Substitutions in a nanobody against a PBP domain-containing protein

The target is a PBP domain-containing protein from the Bacteroidota/Chlorobiota group: MNKLYSIIILLLISFATEVSAQSYQVIVNESNSTAEISKGDLSDIFLKKKTKWDYGSAITPVDLNARSGVREAFSKDIHGRGIGAIRSYWQQAAFSGAGTAPLERSGDAEVIDFVKSNPGAVGYISADTDAAGVKVLSIN

The starting nanobody, numbered sequentially like the target, is: QVQLQESGGGLVQAGGSLRLSCAASGSTVSINIMTWYRQAPGKQREWVATMMKNGKTNYASSVEGRFTLSRDNAKNTVYLQMNSLKPEDTAVYYCNLSRKGKQYWGQGTQVTVSS

Computed backbone of the complex, before any changes:
């Protein structure tokens, strides 16, 4: 009886893989020629493991601040981990001299302003925020 | 083999309108990312507008409110309605189809806006 309910729950979870729209959208400068990006590449970008766009220009990732629910959603979806684990990653990187965390901005408007002004920038904002003046990337 | 053919360009007075068409073959516009770019002589190619797989549209700041994307799935065609045209909109307009990270380009259509 209990094993049957567990199998049904697992099957329902499997079928929900494409149920909801993401709570965030990824934005880049209008001059960026990228059309699509994978979750893996996004994770590598924000962990500074990927530092150049395919067209050769430097990537400038920008995070929302740690209190942002949008940042928590992005971190869980893209990195597979919450903000706390990402903070620990950067604490270790800073201690060992391997690198420093991305710049932070306090809200969607500030992320948009940064991305508008910086050709190599990439950030994320609430899916509900109007992305006027920046280019939205599709996540594949 | 994916092929894109732009049409609908031409000469128009400032304040006028044109509708560009991008007809696709070898792939379906409704399941791909469809993008318009433009390039004026001596300038870098610039992004104009994107229609995403889910149908959402996103416009460059220079064209927001004046240009509108649409598609006709039966004709496998994407349209760019361009209103309130300015001399600064003069360029060759290119259609782009992106599928699974691979991009396909049309040969372009000339738009000339005279003052």
């Amino acid at each position: 009886m209990n094993k049957l309910y567990s199998i049904i729950i697992l099957l329902l979870i499997s079928f929900a893989t494409e149920v909801s729209a993401q709570s965030y959208q990824v934005i880049v400068n209008e001059s960026n020629s990228t059309a699509e990006i994978s979750k893996g590449d996004l994770s590598d970008i924000f962990l500074k493991k990927k530092t150049k766009w395919d067209y050769g220009s430097a990537i400038t990732p920008v995070d929302l601040n740690a209190r942002s629910g949008v940042r928590e959603a992005f971190s869980k979806d893209i990195h597979g981990r919450g903000i706390g684990a990402i903070r620990s990653y950067w604490q270790q990187a800073a201690f060992s001299g391997a690198g420093t965390a991305p710049l932070e901005r306090s809200g969607d408007a500030e992320v948009i302003d940064f991305v508008k002004s910086n050709p190599g920038a990439v950030g994320y904002i609430s899916a509900d925020t109007d992305a006027a003046g920046v280019k939205v990337l599709s996540i594949n | 083999q994916v092929q894109l053919q732009e049409s609908g360009g031409g000469l128009v007075q400032a304040g006028g309108s044109l509708r560009l068409s991008c007809a696709a073959s070898g792939s379906t516009v409704s399941i791909n990312i469809m993008t318009w770019y433009r390039q004026a002589p001596g300038k870098q190619r610039e992004w104009v507008a994107t229609m995403m797989k889910n149908g959402k549209t996103n416009y460059a700041s220079s064209v927001e409110g004046r240009f509108t994307l649409s598609r006709d799935n039966a004709k496998n065609t994407v349209y760019l309605q361009m209103n309130s045209l300015k001399p600064e909109d003069t360029a060759v307009y290119y259609c782009n189809l992106s599928r699974k990270g691979k991009q396909y380009w049309g040969q372009g259509t000339q738009v000339t806006v005279s003052s």

All structures and outcomes here come from computational prediction, and none has been confirmed by experiment.

The first trial is I33V in the binder's CDR1, where isoleucine packs against target E36 and S138. I33V is predicted to strengthen binding. Valine keeps the S138 contact, while binder S98 now packs against E36, so the shorter side chain may let CDR3 settle closer. This variant becomes the parent sequence, the best design so far and the basis for further substitutions.

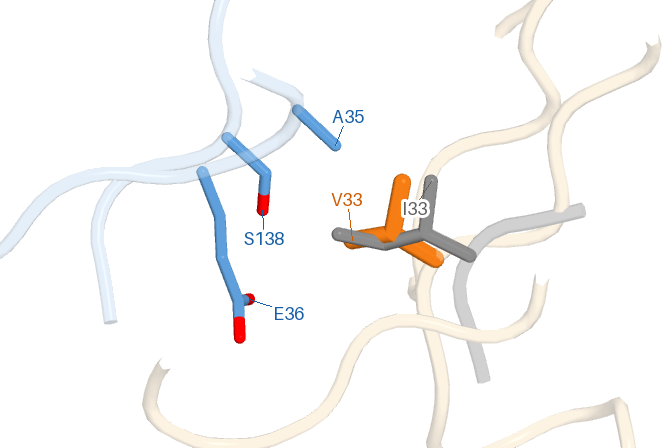
I33V near target A35, E36 and S138, with the old side chain gray, the new one orange and target residues blue. Here and below, any dashes link polar atoms that lie close in one sampled model; a bond that most other predictions lack is treated as absent in the text.

In CDR2, N58P replaces an asparagine that hydrogen bonds to the backbone of target V134 and V136 and packs against V136. The variant shows a large loss in predicted affinity, and no reliable binding mode emerges. Proline cannot donate hydrogen bonds and restricts the backbone, either of which could spoil the fit against this target strand.

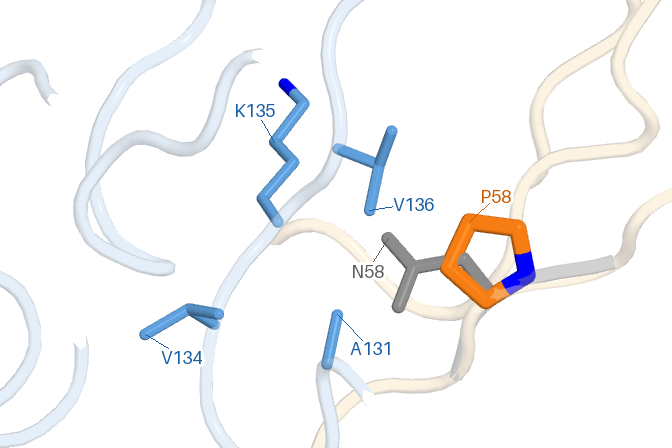
N58P overlaid on the parent pose, near target V134, K135 and V136.

G101N adds a side chain in CDR3, where the glycine backbone hydrogen bonds to target E36. Between the parent sequence and this variant, the prediction favors neither. Asparagine bonds to target N140 instead of E36, plausibly an even exchange, and the glycine stays.

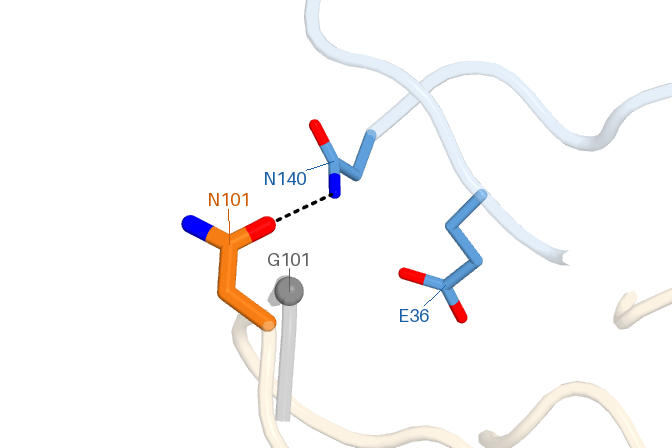
G101N beside target E36 and N140.

V33L+M52Q+S98N changes all three CDRs. Binder V33 packs against target S138, M52 against V136 and S138, and S98 both packs against and hydrogen bonds to E36. In this variant, the binder's modelled hold on the target is much weaker, and its placement is uncertain. Extra bulk at 33 and 98, or a polar amide against V136, could be responsible, but the trial cannot separate them.

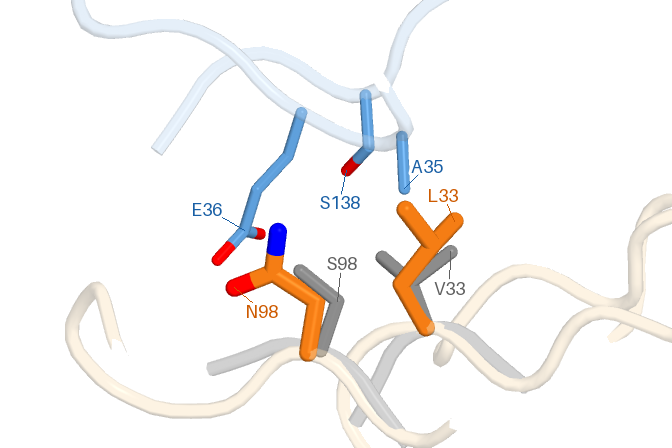
S98N and V33L overlaid on the parent pose, near target A35, E36 and S138.

M52L puts a branched hydrophobic residue in place of the CDR2 methionine that lies against target V136 and S138. Relative to the parent sequence, it is expected to bind about the same. Leucine retains only the V136 contact, and binder K56 loses its hydrogen bond to target Q25. Covering V136 may be what matters most here. The parent sequence is kept.

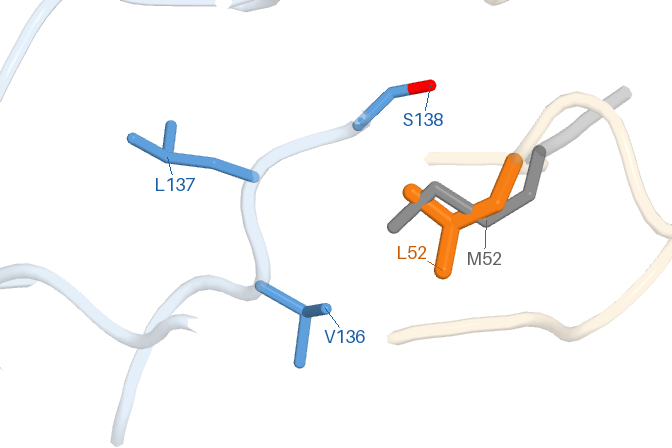
M52L beside target V136, L137 and S138.

S98N alone replaces the CDR3 serine that packs against and hydrogen bonds to target E36. The prediction is an impairment. Asparagine leaves E36 and rests against target A35, which suggests that the larger amide fits poorly where the small hydroxyl sat.

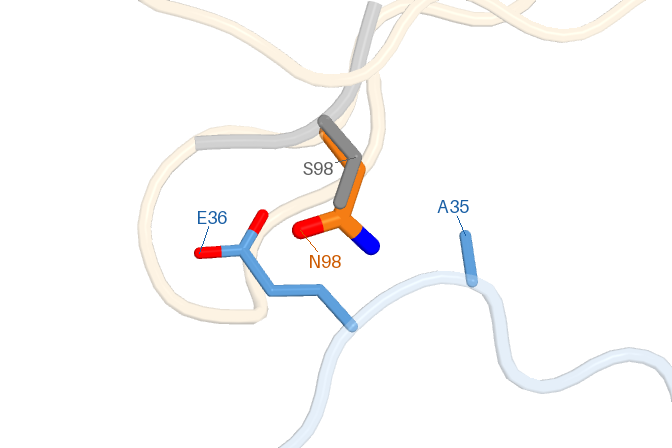
S98N beside target A35 and E36.

K53S replaces the CDR2 lysine that forms a salt bridge with target E36. It is predicted to weaken binding. Serine makes no lasting contact, and binder K56 again loses its bond to target Q25. Since M52L lost that bond at no evident cost, the missing charge pair is the likelier cause.

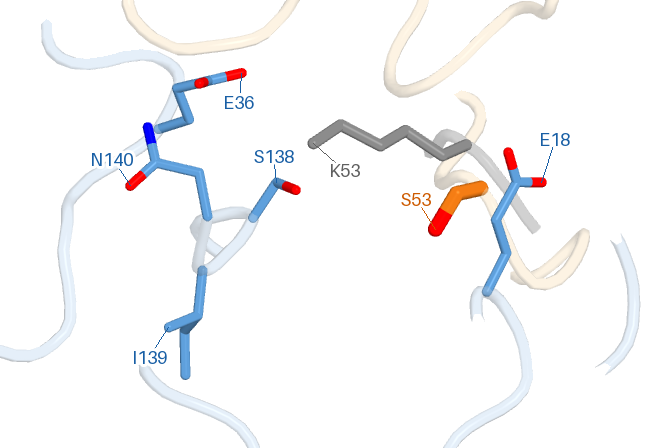
K53S with target E36, S138 and N140 among the nearby residues.

N58W+Y59S+S98N alters the binder asparagine bonded to the target backbone at V134 and V136, the neighboring tyrosine that grazes target E30, and the serine bonded to target E36. Against the target, this variant shows a large loss in computed affinity and finds no dependable orientation. S98N is already unfavorable alone, and tryptophan probably cannot reproduce the backbone bonds of N58, but each substitution's share is unknown.

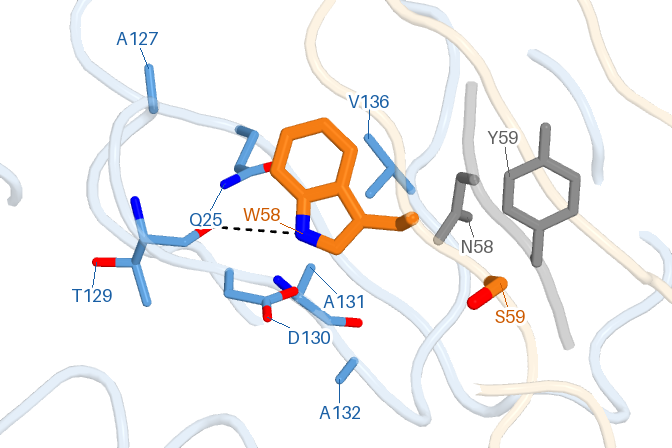
N58W and Y59S, with target Q25, A131, A132 and V136 among the residues drawn.

T28S removes a methyl group from a CDR1 residue with no persistent target contact. Neither the parent sequence nor the variant is predicted to be the better binder. Serine also stays clear of the target, which likely explains the tie, and the threonine is retained.

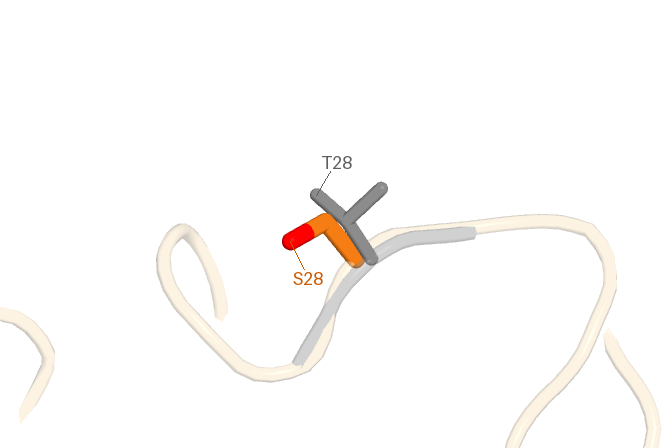
T28S, with no target residue close enough to be drawn.

N54S+K56Q+N58I lies entirely in CDR2. Binder N54 has no stable contact, K56 hydrogen bonds to target Q25, and N58 bonds to the target backbone at V134 and V136. The variant's predicted hold on the target is far weaker, and the model cannot place it with confidence. Every variant lacking N58 has fared this way, which points to its amide, although only the proline was tried alone.

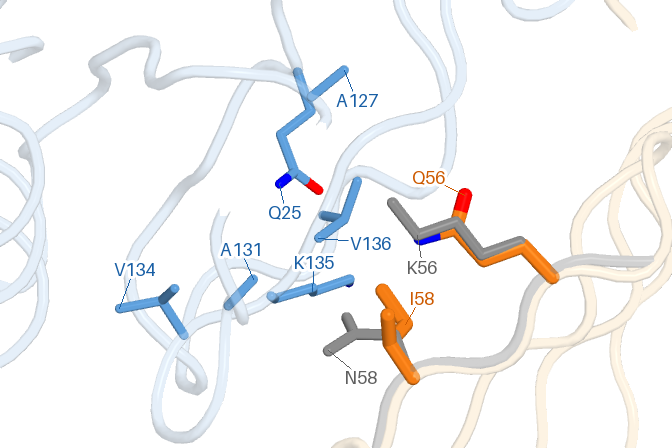
N58I and K56Q overlaid on the parent pose, near target Q25, V134, K135 and V136.

I31G+M52L+K100S replaces a CDR1 isoleucine without regular target contact, the methionine against target V136 and S138, and a CDR3 lysine that only brushes target E36 and N140. Relative to the parent sequence, it is expected to bind better, and all three substitutions are carried forward. L52 packs against V136, G31 makes no steady contact, and S100 remains marginal, so the contacts do not explain the gain. M52L was neutral alone, which suggests a role for the other substitutions or for the combination.

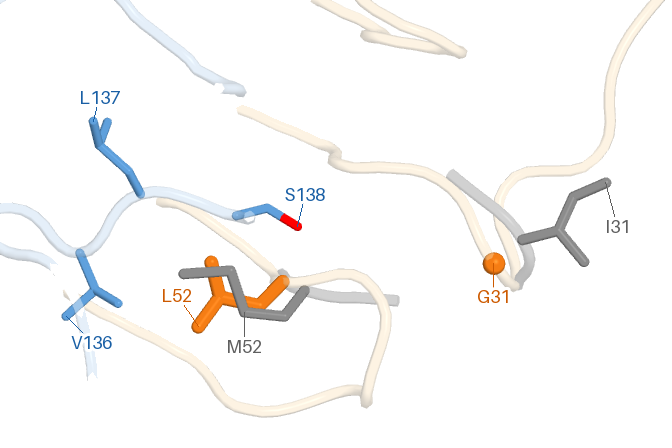
M52L and I31G, with target V136, L137 and S138.

K53T+S98K+S100T changes binder residues around target E36: K53 forms the salt bridge, S98 packs and hydrogen bonds, and S100 lightly touches both E36 and N140. The predicted result is a severe impairment, with no trustworthy arrangement of the complex. A lysine at 98 apparently cannot stand in for the one at 53. Losing that salt bridge and crowding position 98 are both plausible causes, though neither is isolated here.

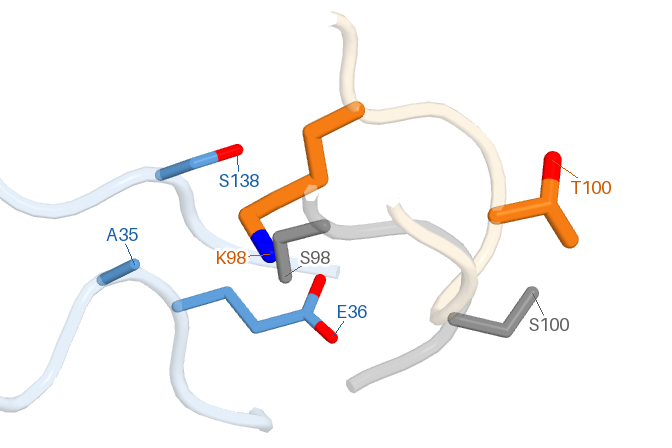
S98K and S100T near target A35, E36 and S138.

S98T adds a methyl group to the binder serine that packs against and bonds to target E36. It leaves predicted binding essentially unchanged, and the serine stays. Like asparagine, threonine gives up E36 and packs against target A35. Loss of the hydrogen bond therefore seems insufficient to explain S98N, and compact size may matter more.

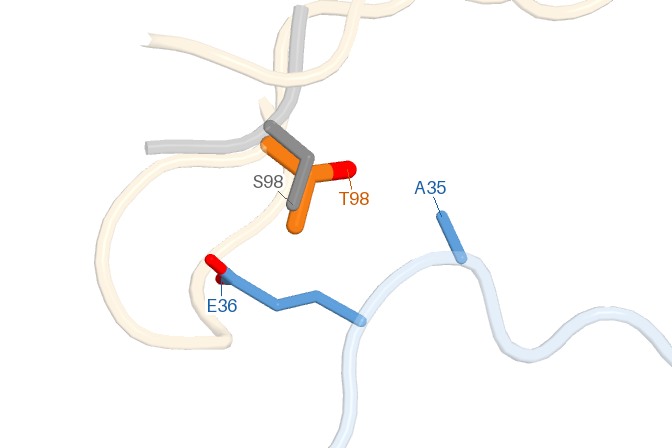
S98T beside target A35 and E36.

R99K+G101N changes CDR3, where R99 scarcely touches target E36 and G101 bonds to it through the backbone. This variant shows a gain in predicted affinity and becomes the parent sequence. K99 remains peripheral, but N101 now keeps the backbone bond to E36 while also bonding to target N140. Elsewhere, binder K53 bonds to N140, and binder W47 and E64 pack against target V134 and A132, respectively. The whole nanobody may be seated more closely. G101N was neutral in an earlier parent, and R99K was not tried alone, so neither can take sole credit.

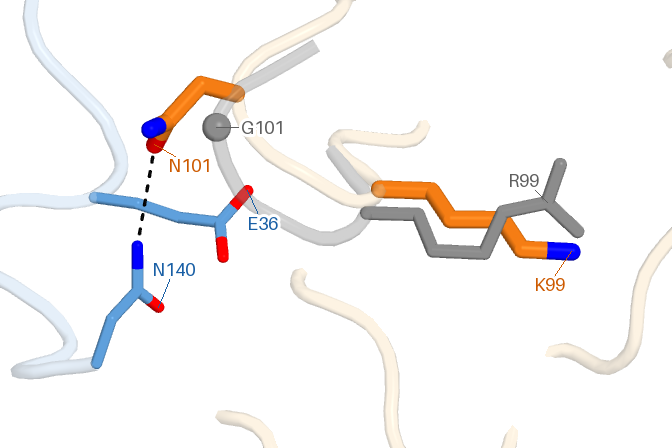
G101N and R99K near target E36 and N140.

K56R exchanges one positive side chain for another at the CDR2 position that hydrogen bonds to target Q25. The prediction ranks neither the parent sequence nor the variant clearly higher. Arginine preserves the bond, while binder E64 loses its packing against target A132. Either long donor seems adequate, and the lysine is kept.

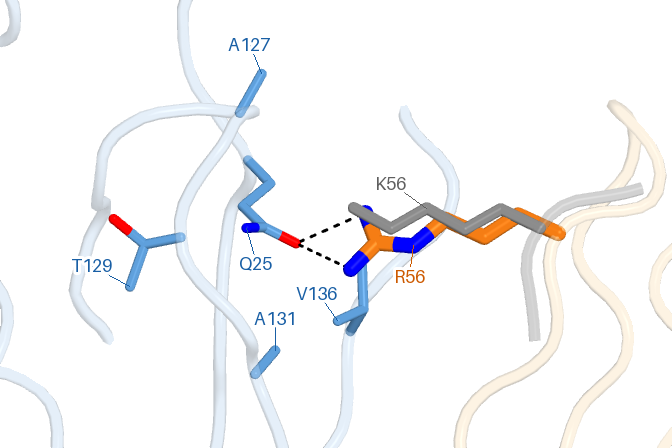
K56R, with target Q25, A127 and V136 among the residues drawn.

N101Y replaces the CDR3 asparagine that bonds to target N140 and, through its backbone, to target E36. In this variant, the binder's predicted hold on the target is stronger, and the substitution is kept. Tyrosine maintains those bonds and adds packing against target E36, I37 and N140, although binder V33 loses a contact with E36. The ring probably helps by covering surface that glycine and asparagine leave open.

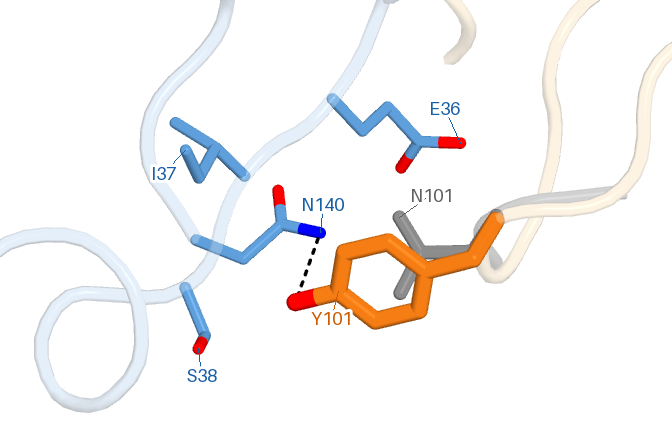
N101Y beside target E36, I37, S38 and N140.

The best design overall carries I31G+I33V+M52L+R99K+K100S+G101Y relative to the start. It is predicted to bind far better than the starting nanobody, and its interface is modelled with confidence. Its sequence is: QVQLQESGGGLVQAGGSLRLSCAASGSTVSGNVMTWYRQAPGKQREWVATMLKNGKTNYASSVEGRFTLSRDNAKNTVYLQMNSLKPEDTAVYYCNLSKSYKQYWGQGTQVTVSS

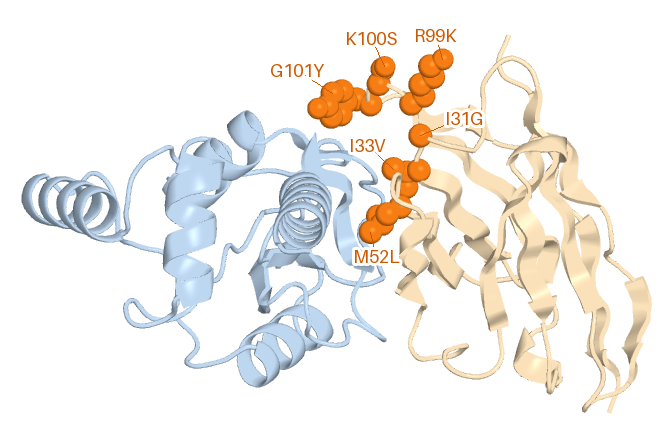
The whole final complex, with the target pale blue, the binder pale orange and side chains that differ from the start as orange spheres.

The predictions favor a binder that grips two neighboring features of this target. The first is the strand region around target V134 to S138. Here they favor asparagine at binder position 58, whose amide can bond to the target backbone, and a hydrophobic leucine or methionine at 52 to cover target V136. Lysine or arginine serves at 56, facing target Q25.

The second is target E36 with nearby N140. The predictions favor lysine at binder position 53 for the salt bridge, a compact serine or threonine at 98, and valine over isoleucine at 33. They also favor tyrosine at 101, which combines packing with hydrogen bonding, in a CDR3 whose backbone from 99 to 101 bonds to E36. The framework adds contacts through Y37 with target K135, W47 with target E30, V134 and K135, and S61 with target E30, but these positions were never varied, so their importance is untested.

The changes to avoid, on these predictions, are replacing N58, removing the positive charge at 53, and putting larger side chains such as asparagine or possibly lysine at 98.